# An antibody Fv against a DUF370 domain

A tryptophan sits on a strand of our target, a DUF370 domain-containing protein from Chloroflexota. Around it lie loops, a second tryptophan and a helix bearing histidine, glutamine, arginine and tyrosine.

Target: MDQLWLGYDGLTVRYADVAVILHYHPSLDARIIRAYGRVPTNVRTIVVTGEGVYLPSSWSIDHLRQRLRYWRGARA

Starting Fv: VH: QVQLKQSGPGLVQPGGSLSITCTVSGFSLTDYSVHWVRQSPGKGLEWLGVIWSNGKTNYNTPFTSRLSINKDNSKSQVFFKMNSLQSNDTAIYYCARPSESGRGPLEYWGQGTLVTVSA VL: DIQMTQSPVILSVSPGERVSFSCRASQSIITVLHWYQQRTNGSPRLLIKYASTLVSGIPSRFSGSGSGTDFTLSINSVESEDIADYYCQQGDSPLSTFGAGTKLELK

Predicted starting complex, target first:
Amino acid sequence: MDQLWLGYDGLTVRYADVAVILHYHPSLDARIIRAYGRVPTNVRTIVVTGEGVYLPSSWSIDHLRQRLRYWRGARA
Amino acid sequence: QVQLKQSGPGLVQPGGSLSITCTVSGFSLTDYSVHWVRQSPGKGLEWLGVIWSNGKTNYNTPFTSRLSINKDNSKSQVFFKMNSLQSNDTAIYYCARPSESGRGPLEYWGQGTLVTVSA
Amino acid sequence: DIQMTQSPVILSVSPGERVSFSCRASQSIITVLHWYQQRTNGSPRLLIKYASTLVSGIPSRFSGSGSGTDFTLSINSVESEDIADYYCQQGDSPLSTFGAGTKLELK
């Protein structure tokens, strides 16, 4: 239960590693390609890790924020 | 038009192996995942696993030791293999595609493959 | 793994009655919950996606509600063609799960 699914290719990230969540913008494509190898279809959100890796997500920013709030609340 | 067509029914002896080919059309396996689900009269629908667009897989926990899903993107084919079948593996096996690239509910289904395990 | 619990196992109703199907998740799945119908000898049919969105072509007597861990499928006036098994499925994890199903039958 420590992994956040990003909605592509079984791609997950540890909740503890999530630093910033951003709306997708085409200006981020080069960073997405560096991390993921391509810009996948229907990308909505970018999850930025503490190491500065830009991971794509098909979930809305609100969905990911709700998931993070649930995880943080479960740990409190 | 999205279609998933499955290879025909199988009769398997206990301890034997099952292989099903799901041939897809109307979409690319590089864009969508394909999931496998079975239906038993007494147990209902059971999710078995997925092959993602990049070729990685996830399997339902009880099946991790005996299930293998592979694909050939250029032939539009997904290959389902399960080993060590027992009588409680008798079911209709389906391949299915989600409504969205990467995720979503299973909107498109193959016709199903009846697999009977008997001595 | 996320466990999905459906209740009741069997619903017996008369035509025209309202019926509700319950589905509970072992952890929050927000609204990533899908409902399916399966008639005898038929392939599964998607009815409701993301808890409450009716799929195109599905009769309006079907509706879905809920969020978090508790979800409901309703048929506001049961017809004979609705006799089937009904399943919920969570899609919030790369390891998806179905509930065990609820059988709808006529009295």

Every structure and outcome here was computed, so the verdicts reflect predictions rather than measured affinities. Binder residues and mutations carry VH or VL, numbered sequentially along each chain; unlabelled residues are the target's. A script chose the mutations, and each mutant was built on and compared with the current lead, initially the starting Fv.

## VH S101G and VL I30Y

We began with VH Ser101 in CDR-H3, which hydrogen-bonded to Thr41, and VL Ile30 in CDR-L1, which rested against His63, Gln66 and Arg67. The pair lowered predicted affinity. The glycine only grazed Asn42, the tyrosine retained just Arg67, and neighbouring VL hydrogen bonds to His63 and Arg67 disappeared, perhaps explaining the decline.

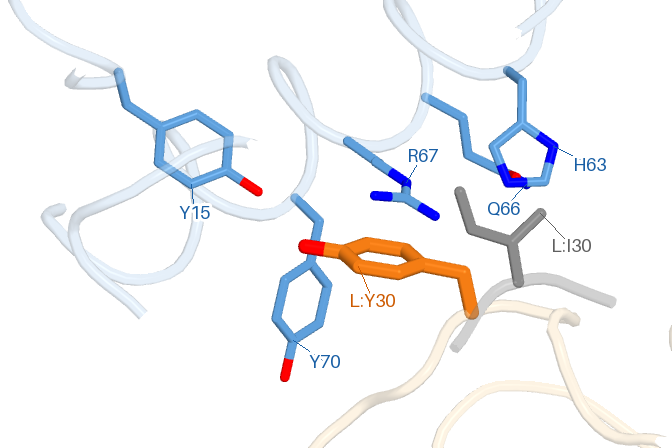
VL I30Y beside His63, Gln66, Arg67 and Tyr70, with the old side chain gray, the new one orange and target residues blue. Here and below, any dashes link polar atoms that lie close in one sampled model; a bond that most other predictions lack is treated as absent in the text.

## VH K56S and VL S28D

VH Lys56 had no stable partner, while VL Ser28 touched Tyr70 and bonded to Arg67 through its backbone. For this mutant, modelled binding stayed about the same, and the lead stood. The new serine brushed Gly10, and the aspartate preserved both contacts, plausibly because a backbone bond needs no particular side chain.

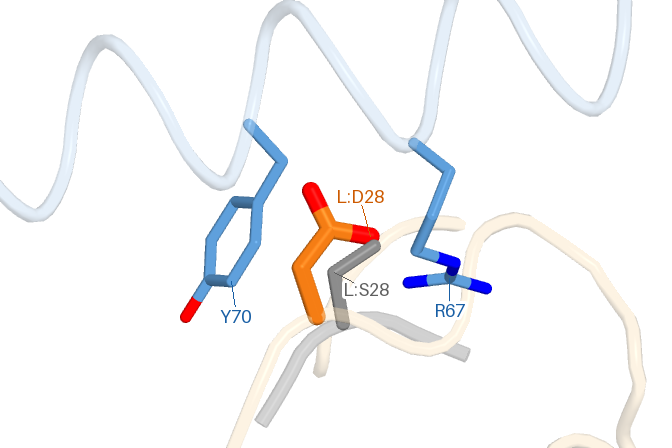
VL S28D with Arg67 and Tyr70.

## VH S101G and VH R103Q

VH Ser101 bonded to Thr41. VH Arg103 lay against Trp5, Ser58 and Trp59 and hydrogen-bonded to Ser58, close to the positive Arg44. Together, the mutations were predicted to benefit binding, and this became the current lead.

The glycine's backbone bonded to Asn42, while the glutamine kept both tryptophans and formed a backbone-to-backbone bond with Gly7. In CDR-H2, VH Ser53 switched from Asp9 to Arg38. Relief of charge repulsion may have helped, though neither mutation was tested alone.

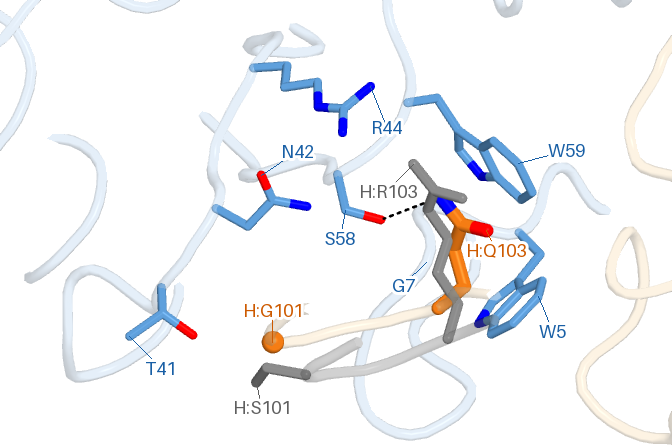
VH R103Q and S101G among Trp5, Gly7, Asn42, Arg44 and Trp59.

## VH Q103L and VL P94F

VH Gln103 touched Trp5, Gly7 and Trp59, and VL Pro94 in CDR-L3 met Trp5 and Gly10. There was reason to expect much weaker binding from this pair. No reliable placement emerged, so we had no new contacts to read. Altering two neighbours of Trp5 at once may have spoiled the fit around its ring.

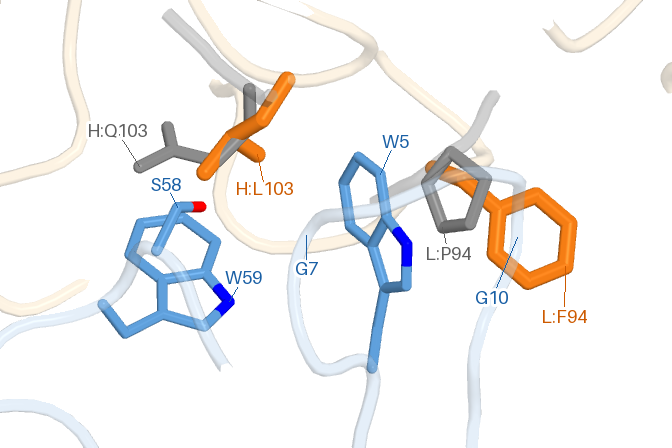
VH Q103L and VL P94F near Trp5, Gly7, Gly10 and Trp59.

## VH W52F and VL P94I

VH Trp52 covered Trp5 and Asp9, while VL Pro94 met Trp5 and Gly10. Against the current lead, predicted affinity fell sharply. The isoleucine kept proline's partners, but the phenylalanine touched Asp9 and Gly10 without reaching Trp5, and the bond to Arg38 vanished. A smaller ring, a less rigid CDR-L3, or both could have been responsible.

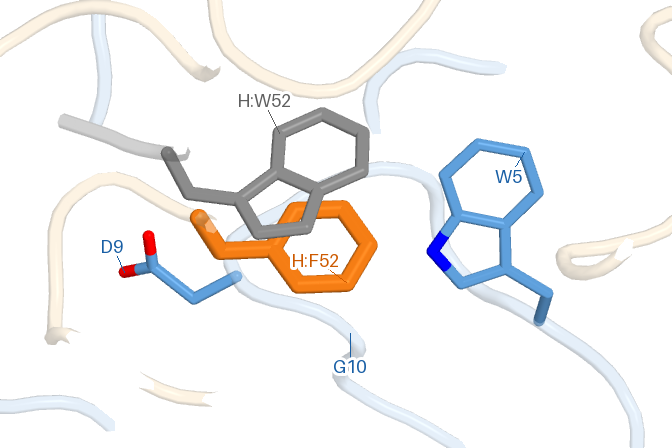
VH W52F with Trp5, Asp9 and Gly10.

## VH E100H and VL S93F

VH Glu100 leaned on Asn42, and VL Ser93 skimmed Trp5. Binding probably persisted unchanged in the model, and neither mutation was kept. The histidine still met Asn42, suggesting that this contact needed no negative charge. The phenylalanine reached Met1 without evident benefit.

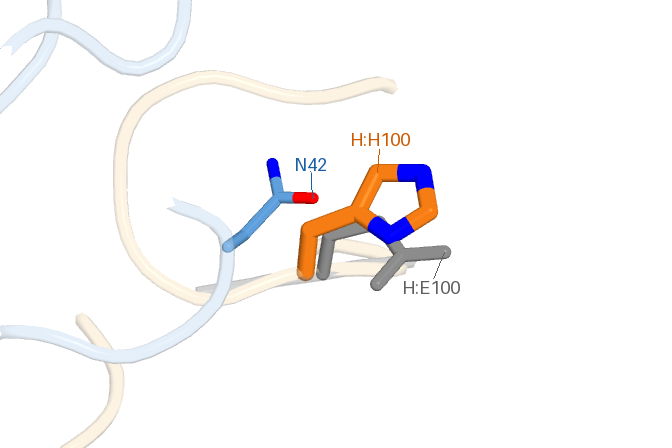
VH E100H beside Asn42.

## VL I30D and VL D92S

VL Ile30 lay along His63, Gln66 and Arg67. VL Asp92 hydrogen-bonded to His63 and formed a salt bridge with Arg67. These mutations were predicted to be highly detrimental, and the Fv could not be placed with confidence. Losing the salt bridge was one possible cause; putting a charge where a hydrophobic side chain had covered the helix was another.

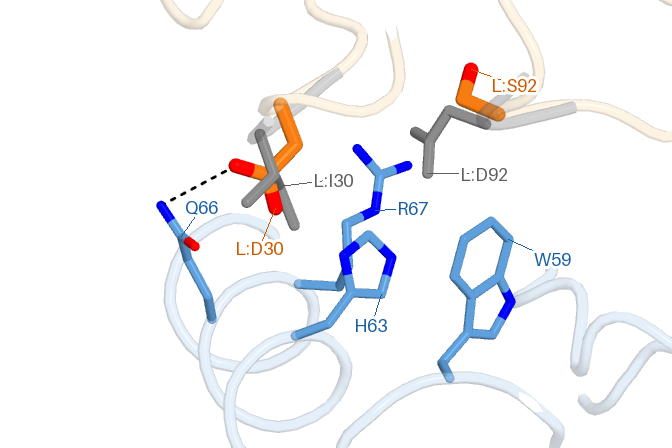
VL I30D and D92S with Trp59, His63, Gln66 and Arg67.

## VL S28N and VL D92S

VL Ser28 contacted Arg67 and Tyr70, and VL Asp92 held His63 and Arg67. We could expect stronger binding from this mutant, which became the current lead.

The asparagine kept the old contacts, while VL Ser92 only brushed Trp5, Trp59 and Arg67. The contacts did not explain the gain. Still, the salt bridge was apparently dispensable, which cast suspicion on VL I30D in the previous mutant.

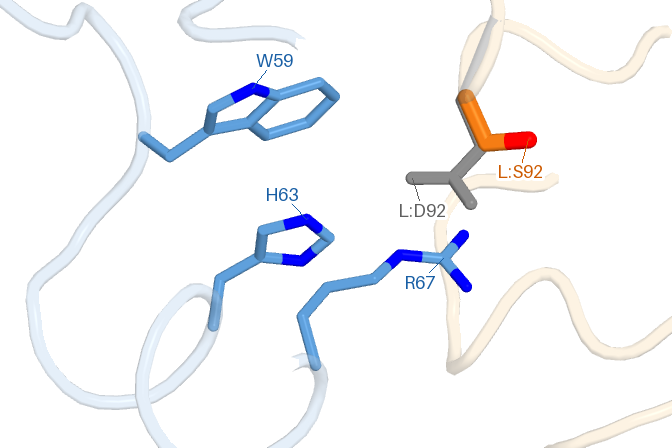
VL D92S with Trp59, His63 and Arg67.

## VH Q103L and VL I30G

VH Gln103 touched both tryptophans and bonded to Gly7; VL Ile30 now rested on Gln66 and Arg67. Relative to the new lead, the pair greatly reduced computed affinity. The leucine still reached the tryptophans but lost the backbone bond, and the glycine scarcely met Arg67. Either a shifted CDR-H3 or an uncovered helix could account for this.

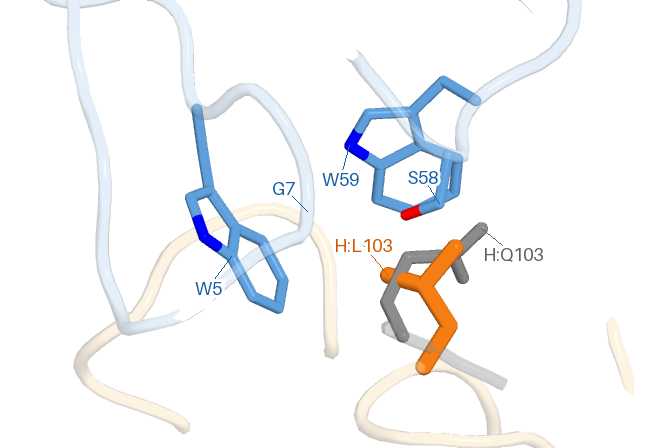
VH Q103L among Trp5, Gly7, Ser58 and Trp59.

## VL N28S and VL I30S

VL Asn28 bonded to Arg67 and touched Tyr70, beside VL Ile30 on Gln66 and Arg67. For this double serine mutant, predicted binding deteriorated badly. VL Ser28 retained only a glancing contact with Tyr70, and VL Ser30 hydrogen-bonded to Gln66. That polar contact seemed a poor exchange for broader coverage of the helix.

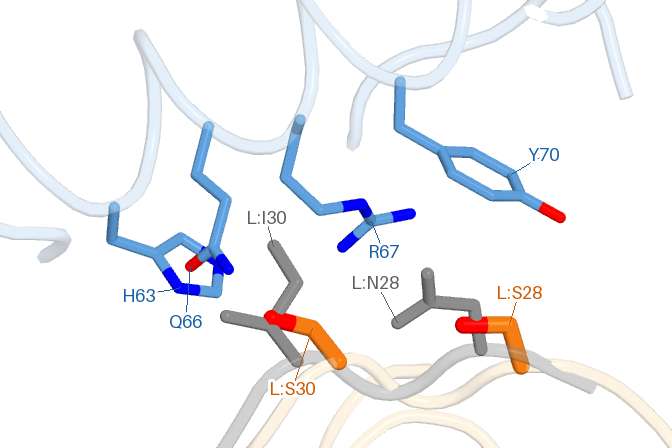
VL I30S and N28S along His63, Gln66, Arg67 and Tyr70.

## VH S53F and VH G102F

VH Ser53 bonded to Arg38, while VH Gly102 lay lightly against Gly7, Tyr8 and Ser58. The two phenylalanines were predicted to harm binding severely. They reached Arg38 and Tyr8 respectively, and VH Lys56 gained a salt bridge to Asp9, but CDR-H3 lost its backbone bonds to Asn42 and Gly7. The added bulk probably displaced that loop.

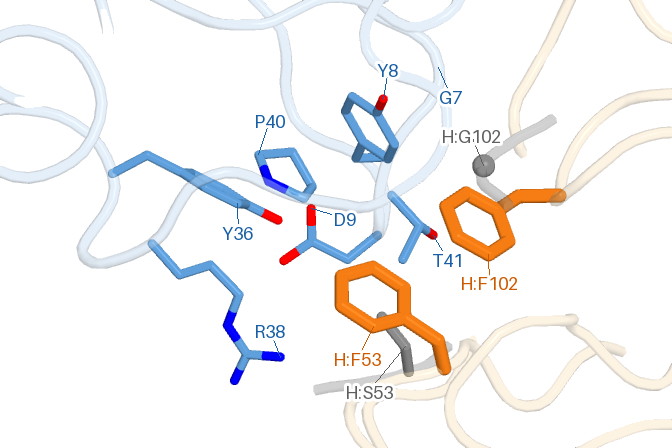
VH G102F and S53F near Gly7, Tyr8, Asp9 and Arg38.

## VH G102S and VL S92L

Both old residues made only light contacts, VH Gly102 with Gly7, Tyr8 and Ser58, and VL Ser92 with Trp5, Trp59 and Arg67. The model gave reason to expect far weaker binding.

The serine touched Tyr8 and bonded to Asp9's backbone, and the leucine met Arg67, yet backbone bonds to Asn42 and Arg67 were lost. Both replacements of VH Gly102 thus coincided with losing the Asn42 bond, hinting that the loop needed glycine's small size or flexibility.

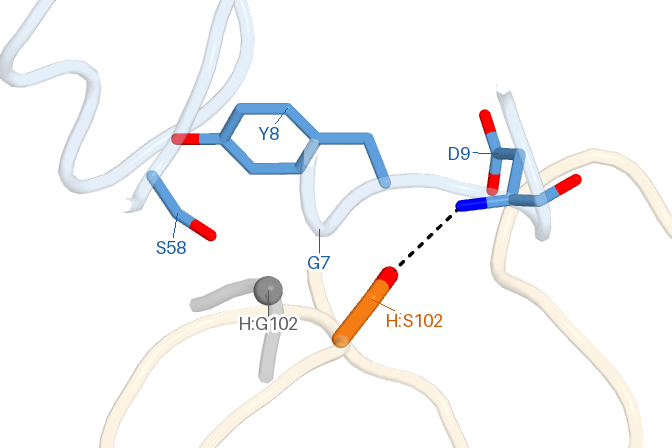
VH G102S with Gly7, Tyr8, Asp9 and Ser58.

## VL I30Y and VL V55L

VL Ile30 touched Gln66 and Arg67, whereas VL Val55 in CDR-L2 had no lasting target contact. The pair raised predicted affinity and gave us a new lead.

The tyrosine spread across His63, Gln66, Arg67 and Tyr70, and VL Ser92 took over the backbone bond to Arg67 from VL Asn28. The leucine stayed out of contact, making tyrosine the likelier contributor. Recall that it had reached only Arg67 in the first mutant, so its fit apparently depended on changes made since.

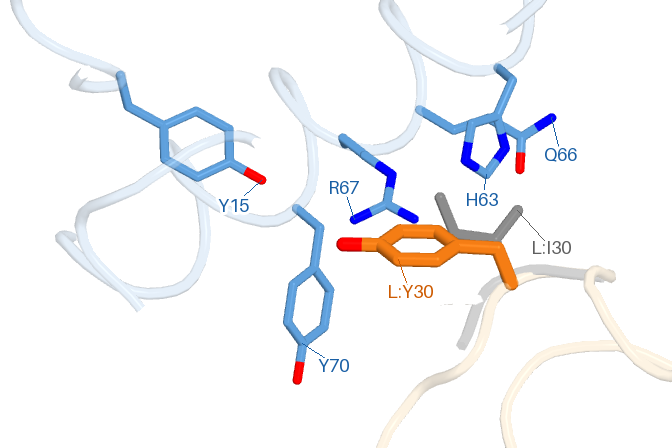
VL I30Y beside His63, Gln66, Arg67 and Tyr70.

## VH K56N and VL P94G

VH Lys56 grazed Asp9, and VL Pro94 sat against Trp5. For this mutant, computed binding worsened greatly. The asparagine grazed Asp9 as before, but the glycine hardly reached Trp5, and the Asn42 bond disappeared. Since an earlier mutant had tolerated replacing the lysine, losing proline's rigid ring was the more plausible cause.

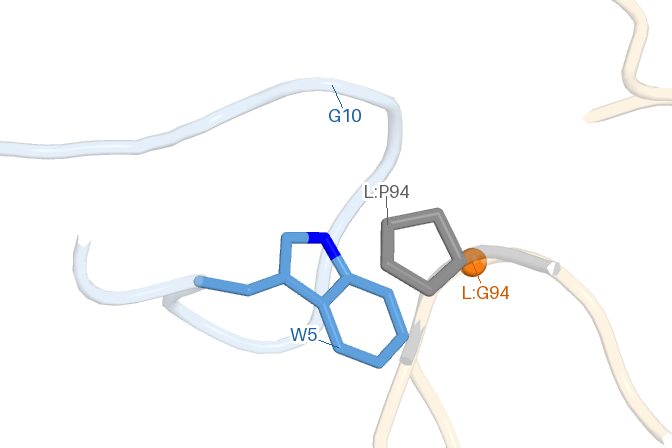
VL P94G with Trp5 and Gly10.

## VH Q103D and VL N28S

VH Gln103 spanned Trp5, Gly7 and Trp59, and VL Asn28 touched Tyr70. This combination was predicted to be strongly detrimental. The serine kept Tyr70, and the aspartate kept Trp5 and the Gly7 bond, but the Trp59 contact and the Asn42 bond were gone. A short, charged side chain may have suited the two aromatic rings poorly.

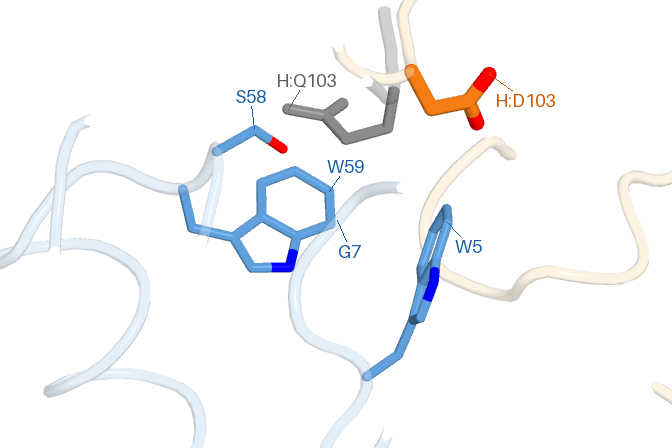
VH Q103D among Trp5, Gly7, Ser58 and Trp59.

## VL Y30D and VL S93P

VL Tyr30 covered the helix from His63 to Tyr70, while VL Ser93 skimmed Trp5. We could expect much weaker binding here, and no dependable complex emerged. Proline may have distorted CDR-L3, but this outcome echoed the earlier aspartate at VL position 30, suggesting that the helix needed coverage more than a countercharge for Arg67.

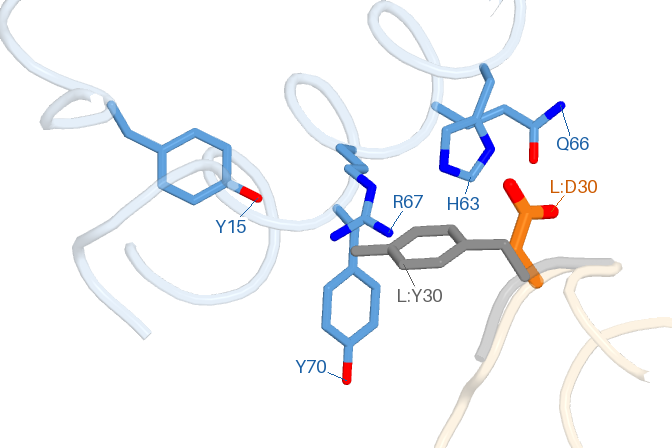
VL Y30D laid onto the earlier design's pose, with His63, Gln66, Arg67 and Tyr70.

## What the predictions favored

The best design carried VH S101G and R103Q with VL S28N, I30Y, V55L and D92S. Its interface was modelled confidently, and its predicted binding far exceeded that of the starting Fv.

Final Fv: VH: QVQLKQSGPGLVQPGGSLSITCTVSGFSLTDYSVHWVRQSPGKGLEWLGVIWSNGKTNYNTPFTSRLSINKDNSKSQVFFKMNSLQSNDTAIYYCARPSEGGQGPLEYWGQGTLVTVSA VL: DIQMTQSPVILSVSPGERVSFSCRASQNIYTVLHWYQQRTNGSPRLLIKYASTLLSGIPSRFSGSGSGTDFTLSINSVESEDIADYYCQQGSSPLSTFGAGTKLELK

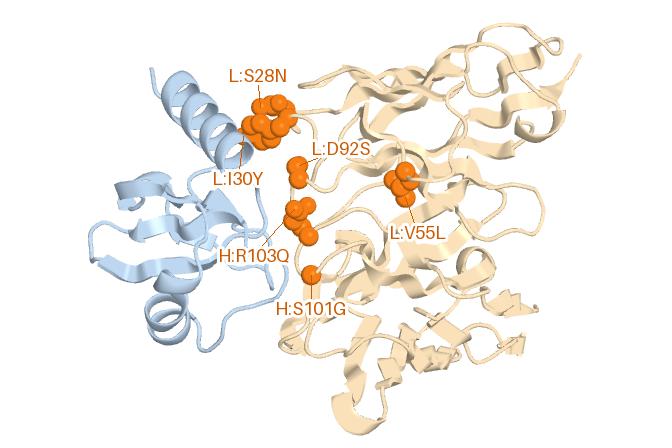
The final complex, with the target pale blue, the binder pale orange and side chains differing from the start as orange spheres.

Because mutations came in pairs, preferences at single positions remained inferences. Around Trp5, the predictions favored a large aromatic at VH 52, proline at VL 94 and neutral, polar glutamine at VH 103, which also reached Trp59 alongside VL Val32. They favored glycines at VH 101 and 102, with CDR-H3 backbone bonds to Asn42 and Gly7, and a small hydrogen-bonding residue at VH 53 facing Arg38.

Along the helix, they favored a substantial uncharged side chain at VL 30, with tyrosine best once VL Asn28 and Ser92 and the CDR-H3 changes were present. Arg67 required no salt bridge. The things to avoid were small or acidic residues at VL 30, leucine or aspartate at VH 103, replacing VL Pro94, and added bulk that cost CDR-H3 its backbone bonds.